How can a small protein grip a surface where oily side chains lie among charged ones? The target, a MarR family winged helix-turn-helix transcriptional regulator from Nitrobacteraceae, poses this problem at a mostly helical site mixing valine, leucine and isoleucine with glutamate, arginine and lysine. All structures and binding effects here are computed estimates that no experiment has tested.

Target sequence: MSKPKAGAERYLTYRLDVLSTGAIRMANEVYTASCGLEVRELRILRLIDDNPGITFSDLTEETRFERSLASRLLNGLLREGLVDRENSATDARVFHLRTTATGRERRRLATRIGQKLEAHLLKPLSEAQRAALLESVELLTDWVYGDFARDLDVQVGAKPKA

Starting binder: SSSSSRESLKRVVIAVAMLLQLDDDDDEEDIKIVMSIMSEEDQKIFRELLSMDPEIVKILFQLFFQ

Predicted complex (target, then binder):
Amino acid sequence: MSKPKAGAERYLTYRLDVLSTGAIRMANEVYTASCGLEVRELRILRLIDDNPGITFSDLTEETRFERSLASRLLNGLLREGLVDRENSATDARVFHLRTTATGRERRRLATRIGQKLEAHLLKPLSEAQRAALLESVELLTDWVYGDFARDLDVQVGAKPKA
Amino acid sequence: SSSSSRESLKRVVIAVAMLLQLDDDDDEEDIKIVMSIMSEEDQKIFRELLSMDPEIVKILFQLFFQ
């Protein structure tokens, strides 16, 4: 018989946070040992590799990282020679980012490692459970970043008519 | 210290165990990348573990993650 869950610990958002935190901690053990990078650094490296010439402003928007965090992570990648930056010819305050050959090699290894870690994470689930879980997460993610806030305002913000 | 040496061994065991799970033709490239992030001392341990029976390496990995 499972323990009853009380309060906010029963909410999906809490349960996903617990799952994510534990999975990311284990992933970081593997990524740092194998690639010398953490999940957050790899997120930036992957984004730059997928979008050669991306600006720093676009990078912060896409990752949703705070600007100071993104700057620290990027500076680490620059110091390790995994990313190059080039100032815009028209605006010296704008930087364009590209992976180096070393950065692309590191990203490709990290991708293969990530595939193995994902498979391990999902190991207790049947194929049907995996498909249902991933579909549900996608549906909720699309909802949250789509109409969620607008729909909520309509539901709770509507005044009753006299 | 002994805790620093244990953490070093743990990192190298994790790296070797992960490489063993990557069953592809890129082993030489992968080994080069992994070694490039290691200290000289860790590289020596890495080479020893790579020469071992893979089942022994998997057992060592499990001991760190029981």

Each round makes several swaps in the binder and compares the result with the baseline, the best design so far.

What happens with asparagine in place of Lys10, phenylalanine in place of Arg11, glutamate in place of Asp26 and aspartate in place of Ile33?

Prediction: The variant binds far worse, with no reliable docking position. In the baseline, Lys10 and Asp26 form salt bridges with the target's Glu29 and Arg112, while Ile33 rests on its Glu105 and Leu109. Acidic Asp33 would plausibly suit neither neighbor, though the cause cannot be isolated.

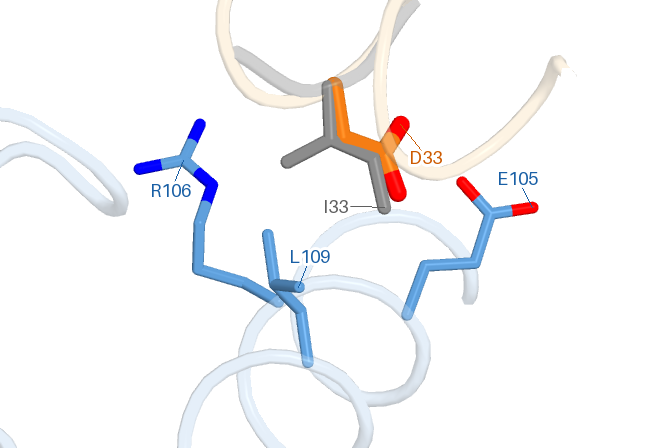
Aspartate in place of Ile33, overlaid on the earlier pose near target Glu105, Arg106 and Leu109, with the old side chain gray, the new orange and target residues blue. Throughout, dashed lines are the polar contacts of just the one model drawn; the text follows the consensus of the predictions, so the two can differ.

What about asparagine in place of Leu20, threonine in place of Val34 and methionine in place of Phe65?

Prediction: This design binds better and becomes the baseline. Val34, in the second helix, only grazed the target. Threonine is similar in size but has a hydroxyl, and it packs against the target's Ser34 and hydrogen-bonds to its backbone. That may explain the gain, since Asn20 makes no lasting contact and Met65 only brushes the target's Glu29.

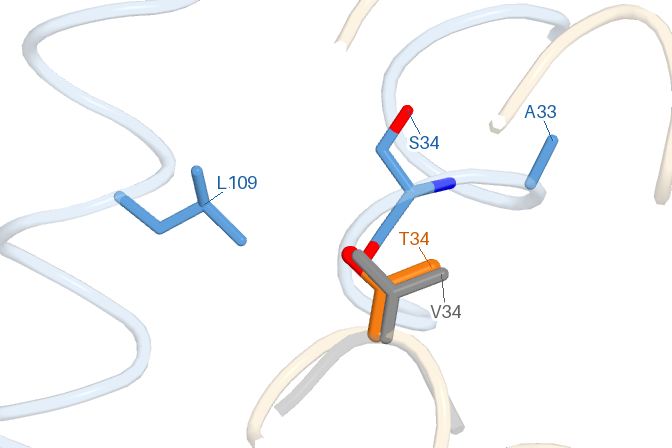
Threonine in place of Val34, beside target Ala33, Ser34 and Leu109.

How does the binder fare with tyrosine in place of Arg6, alanine in place of Gln21, glutamate in place of Asp24 and valine in place of Ile33?

Prediction: Binding improves, and all four swaps carry forward. Val33 keeps the packing on the target's Glu105 and Leu109 and adds Arg106. Ala21 retains a hydrogen bond to target Lys116 that uses the binder's backbone. Tyr6 has no steady partner, and Glu24 gives up a salt bridge to target Arg112, so the contacts explain the gain only partly.

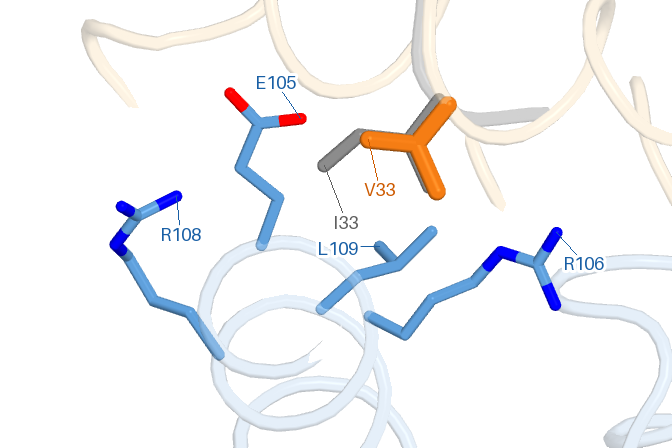
Valine in place of Ile33, with target Glu105, Arg106, Arg108 and Leu109.

What follows from glutamine in place of Glu29, arginine in place of Val33, serine in place of Thr34 and tyrosine in place of Ile37?

Prediction: Far worse binding, and no dependable pose. These second-helix positions had supplied a salt bridge to the target's Arg108, packing on Leu109, the bond to Ser34 and contact with Cys35 and Gly36. Arg33 and Tyr37 may be too bulky, with Arg33 also bringing positive charge near target Arg106.

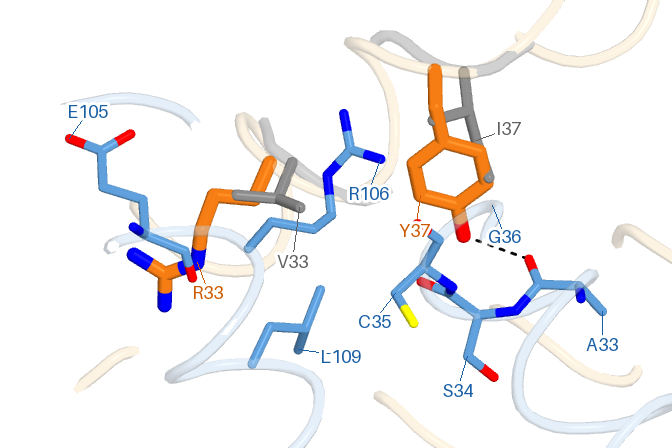
Tyrosine in place of Ile37 and arginine in place of Val33, near target Cys35, Gly36, Glu105, Arg106 and Leu109.

Suppose the binder has glutamate in place of Ser4, alanine in place of Val12 and asparagine in place of Asp26?

Prediction: Binding is about the same, so the baseline stays. Positions 4 and 12 have no steady target contact either way. Neutral Asn26 loses the salt bridge to the target's Arg112, which may be tolerable because the binder's Asp30 still pairs with that arginine.

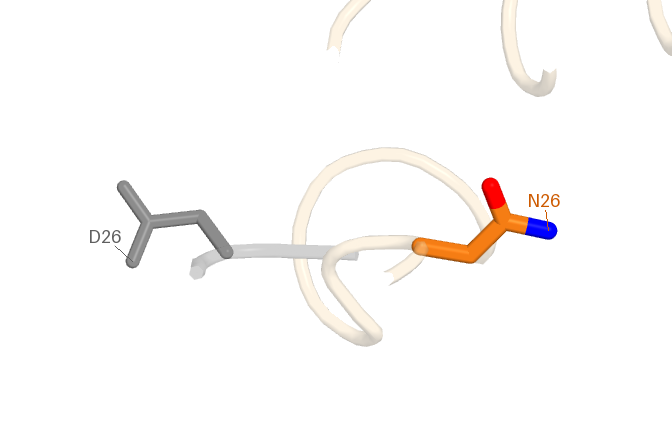
Asparagine in place of Asp26, with the old binder overlaid on the new pose and no target residue near enough to draw.

What comes of isoleucine in place of Lys10, tryptophan in place of Asp23 and asparagine in place of Glu24?

Prediction: This variant binds much worse. Isoleucine cannot replace the first helix's salt bridge from Lys10 to the target's Glu29. Trp23 merely skims target Lys116, as aspartate did, and position 24 remains unengaged, making the lost charge pair the likeliest cause.

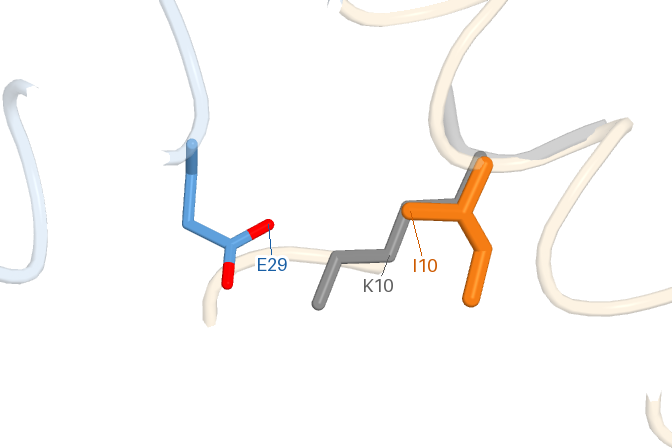
Isoleucine in place of Lys10, with target Glu29.

How about tyrosine in place of Ala15, valine in place of Ala21 and methionine in place of Ile37?

Prediction: Binding is worse. The binder shifts, perhaps to accommodate larger side chains: position 15 moves from the target's Ala33 to Ser34, and Met37 trades Gly36 for Arg106. Fresh contacts appear, but the backbone bond to target Lys116 and the salt bridge to Arg108 disappear.

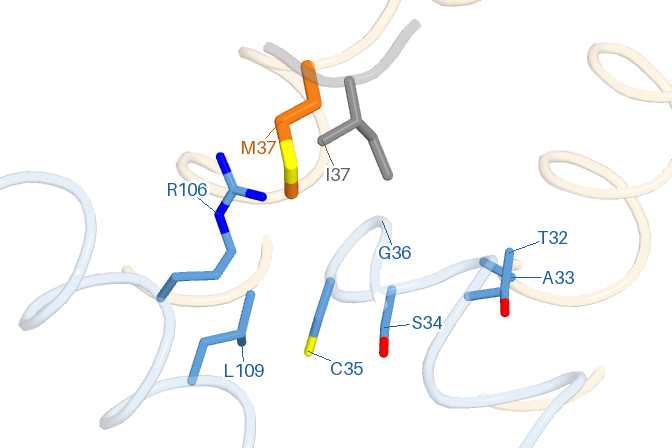
Methionine in place of Ile37, near target Cys35, Gly36 and Arg106.

What is the effect of tyrosine in place of Glu24, tyrosine in place of Asp26 and histidine in place of Val33?

Prediction: The design binds far worse and finds no convincing pose. It loses two acids near a basic stretch of the target, including a partner of Arg112. Histidine's polar ring may also fit poorly where valine lay against target Glu105, Arg106 and Leu109.

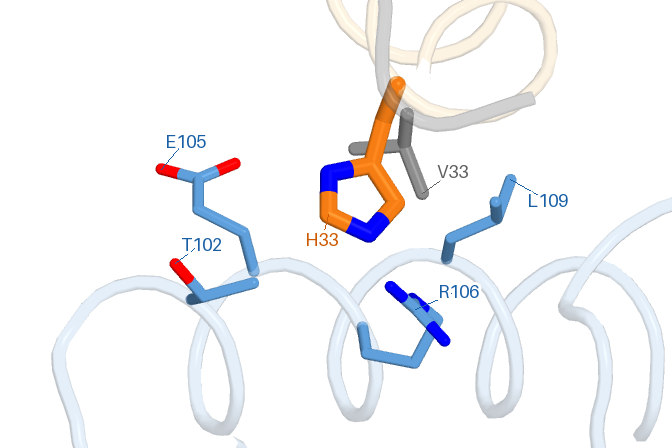
Histidine in place of Val33, with target Thr102, Glu105, Arg106 and Leu109.

What if there is arginine in place of Asp27, isoleucine in place of Val33 and valine in place of Thr34?

Prediction: Binding is essentially unchanged, and the swaps are dropped. Ile33 covers the same target residues as valine, and Arg27 finds no steady partner. Val34 still packs on the target's Ser34 but cannot hydrogen-bond, which suggests that bond is not essential.

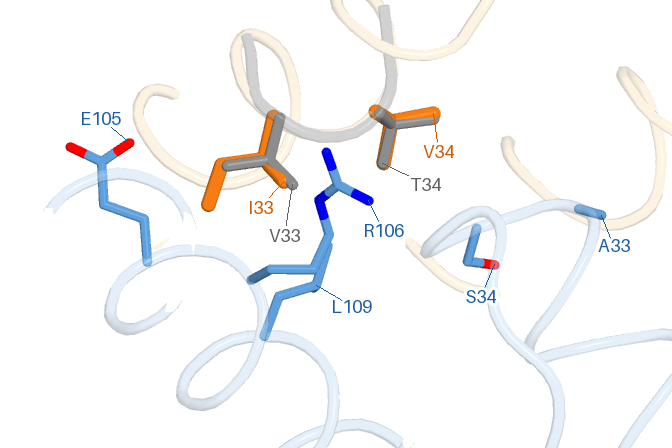
Isoleucine in place of Val33 and valine in place of Thr34, near target Ser34, Glu105, Arg106 and Leu109.

Where do aspartate in place of Ala21, glutamine in place of Asp30 and phenylalanine in place of Ile37 lead?

Prediction: To much worse binding. Asp21 gains a salt bridge to the target's Lys116, but Gln30 loses the one to Arg112. Phe37 spreads across target Ala33 through Gly36, while the binder's Ala15 and Thr34 lose packing. The missing charge at 30, crowding by the ring, or both could outweigh the additions.

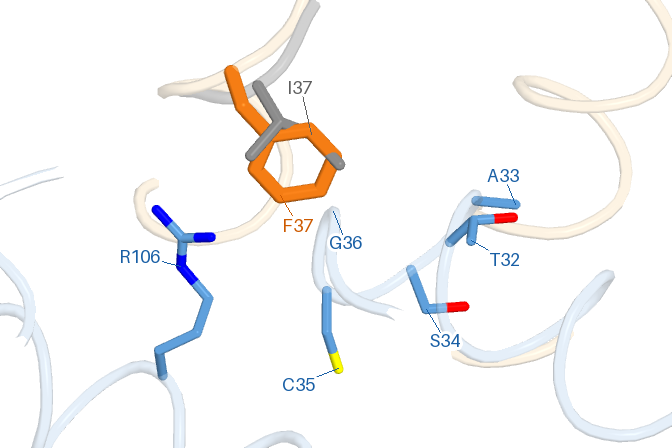
Phenylalanine in place of Ile37, beside target Ala33, Ser34, Cys35 and Gly36.

What happens with methionine in place of Arg11, valine in place of Ile14 and leucine in place of Glu24?

Prediction: Binding is far worse, despite new packing by Met11 on the target's Thr32 and Ala33 and by Leu24 on its Arg112, Ile113 and Lys116. The shorter Val14 no longer reaches target Val30, and Ala21 loses its backbone bond to Lys116. Those original contacts may matter more than the added nonpolar surface.

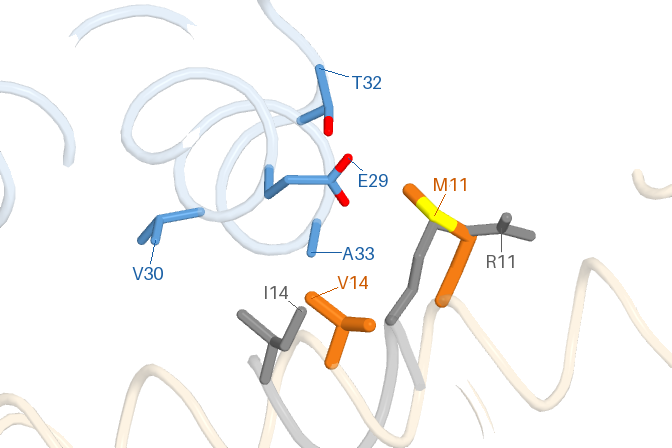
Valine in place of Ile14 and methionine in place of Arg11, near target Val30, Thr32 and Ala33.

How do isoleucine in place of Met18, histidine in place of Glu24, leucine in place of Glu29 and asparagine in place of Ile37 turn out?

Prediction: The binder does worse. Ile18 preserves packing on the target's Val30 and Ile113, His24 stays unengaged, and Asn37 hydrogen-bonds to target Arg106 and the Cys35 backbone. Leu29 removes a like-charge encounter with target Glu105 but also the salt bridge to Arg108, a possible source of the decline.

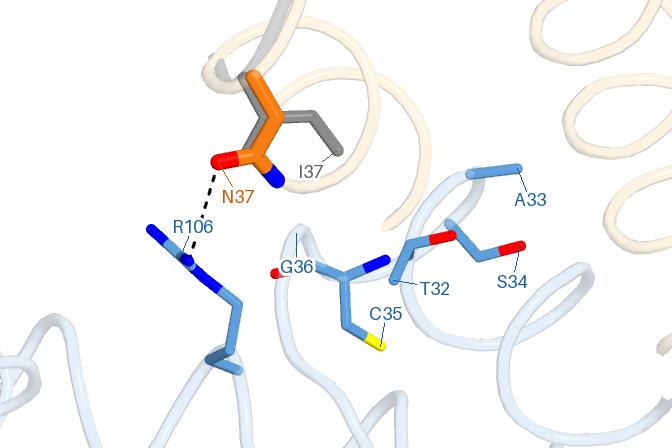
Asparagine in place of Ile37, with target Cys35, Gly36 and Arg106.

What about arginine in place of Ile14, lysine in place of Glu24 and threonine in place of Ser36?

Prediction: This one binds far worse. Arg14 leaves the target's Val30 and pairs with its Glu29, which the binder's Lys10 then loses. In effect, hydrophobic packing is spent on replacing an existing salt bridge. Lys24 and Thr36 leave their positions' contacts unchanged.

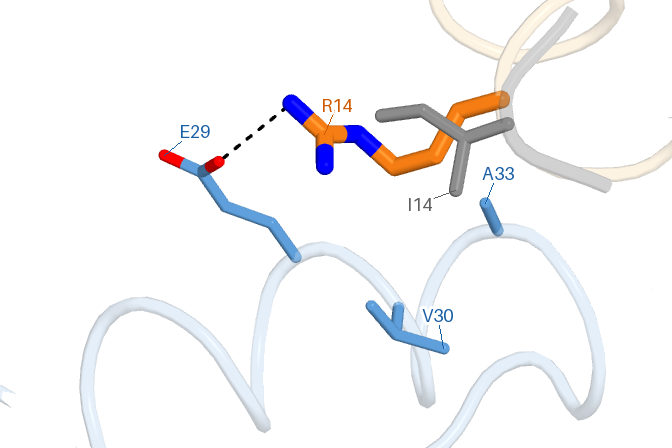
Arginine in place of Ile14, near target Glu29, Val30 and Ala33.

What results from tryptophan in place of Met18, threonine in place of Ile37 and glutamate in place of Asp42?

Prediction: Worse binding. Trp18 keeps the target's Val30 and Ile113 and reaches Lys116 and Leu117, Thr37 adds target Arg106, and Glu42 has no steady partner. The contacts do not explain the decline, though a rigid ring may fit less comfortably than flexible methionine.

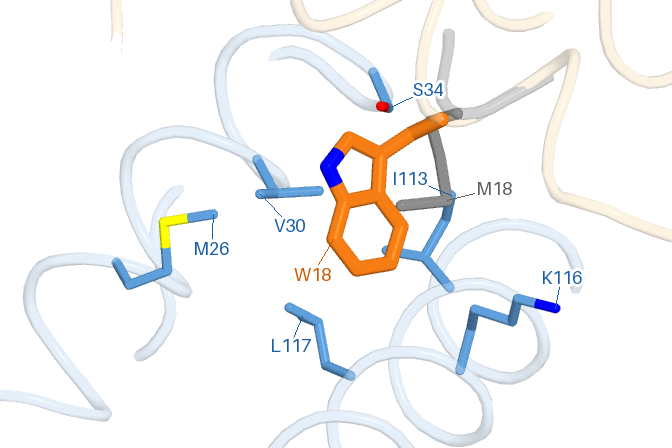
Tryptophan in place of Met18, among target Val30, Ile113, Lys116 and Leu117.

How does the design fare with arginine in place of Ile14, leucine in place of Asp26 and isoleucine in place of Val33?

Prediction: It binds much worse. Arg14 again takes the target's Glu29 from Lys10 and abandons hydrophobic packing. Leu26 cannot pair with target Arg112, Ile33 misses Arg106, and the binder's Met18 and Ala21 let go of Ile113 and Lys116. Since Ile33 and an uncharged position 26 were tolerated earlier, Arg14 is the leading suspect.

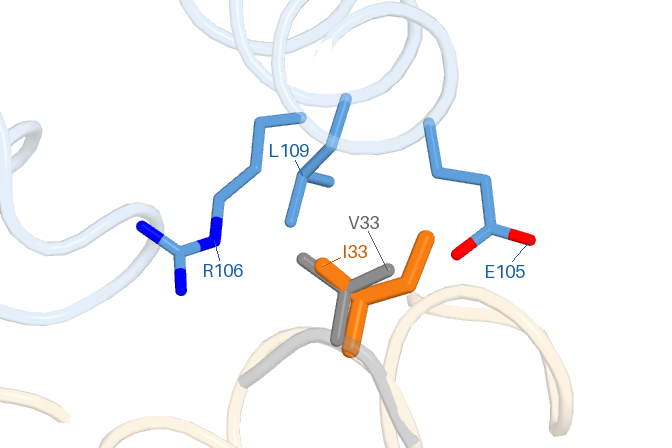
Isoleucine in place of Val33, with target Glu105, Arg106 and Leu109.

Suppose there is valine in place of Ile14, tryptophan in place of Leu22, arginine in place of Glu24 and glutamine in place of Glu29?

Prediction: Binding is worse. Leu22, in the loop after the first helix, lay against the target's Arg112, Ile113 and Lys116; tryptophan keeps only Lys116, and Met18 also loses Ile113. Gln29 forfeits the salt bridge to target Arg108. Val14 holds its contacts this time and Arg24 makes none, pointing toward positions 22 and 29.

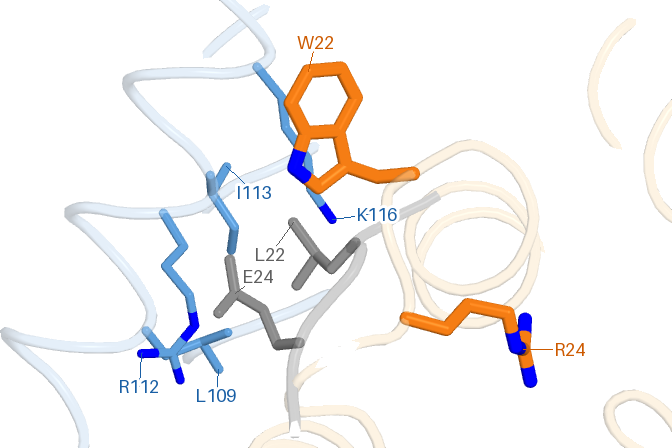
Tryptophan in place of Leu22 and arginine in place of Glu24, near target Arg112, Ile113 and Lys116.

What comes of glutamate in place of Ser3, arginine in place of Asp27 and threonine in place of Ile37?

Prediction: The design binds better and becomes the baseline. Thr37 keeps the target's Cys35 and Gly36 and adds Arg106, plausibly suiting this partly polar spot. The binder's Glu29 gains a salt bridge to target Arg112 and no longer crowds Glu105. Glu3 and Arg27 have no steady target contact. Thr37 also appeared in a losing round, so credit belongs to the combination.

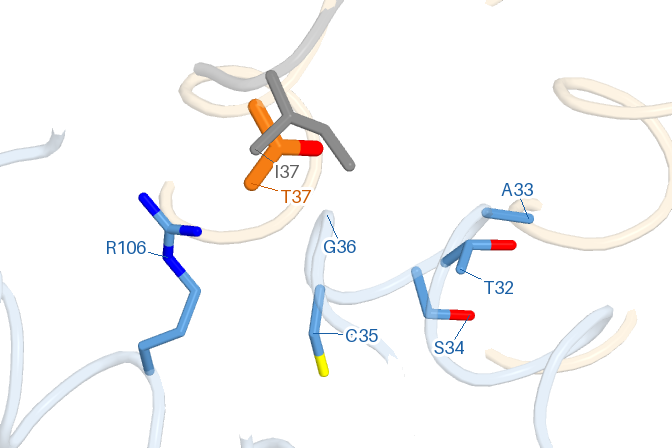
Threonine in place of Ile37, beside target Cys35, Gly36 and Arg106.

This design, carrying the swaps of rounds 2, 3 and 17, is the best overall. It has a confidently modeled interface and is predicted to bind far better than the start.

Final binder: SSESSYESLKRVVIAVAMLNALDEDDREEDIKVTMSTMSEEDQKIFRELLSMDPEIVKILFQLFMQ

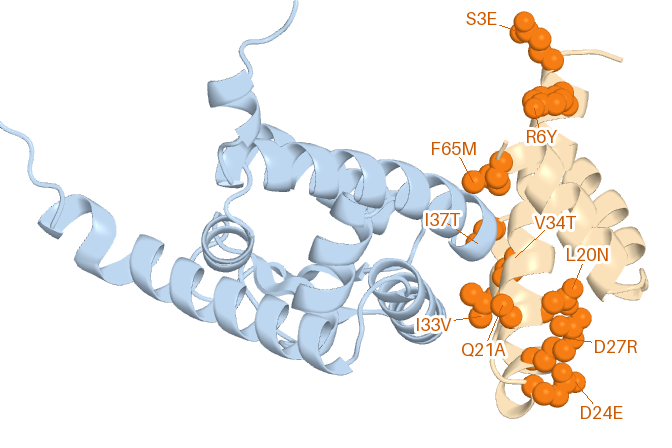
The whole final complex, with the target pale blue, the binder pale orange and side chains that differ from the start as orange spheres.

So what does this target want from a binder?

The predictions favor medium-sized nonpolar side chains over its hydrophobic patch: Ile14 on the target's Val30 and Ala33, Met18 on Val30 and Ile113, Leu22 on Ile113, and valine or isoleucine at 33 on Leu109. They favor compact residues nearby, with Ala15 against target Ala33, Ala21 bonding through its backbone to Lys116, and threonines at 34 and 37 along target Ser34 to Gly36.

Around this packing, they favor complementary charges. The binder's Lys10 pairs with target Glu29 and its Lys32 with Glu105, while its Asp26, Glu29 and Asp30 meet the target's Arg108 and Arg112. Of those acids, Asp26 looks the most dispensable.

Because swaps came in groups, the warnings are inferences. The predictions argue against arginine at 14, charged or bulky polar residues at 33, large rings at 15, 18, 22 or 37, and removing the charge at binder positions 10, 29 or 30. Extra contacts alone repeatedly fail to improve predicted binding.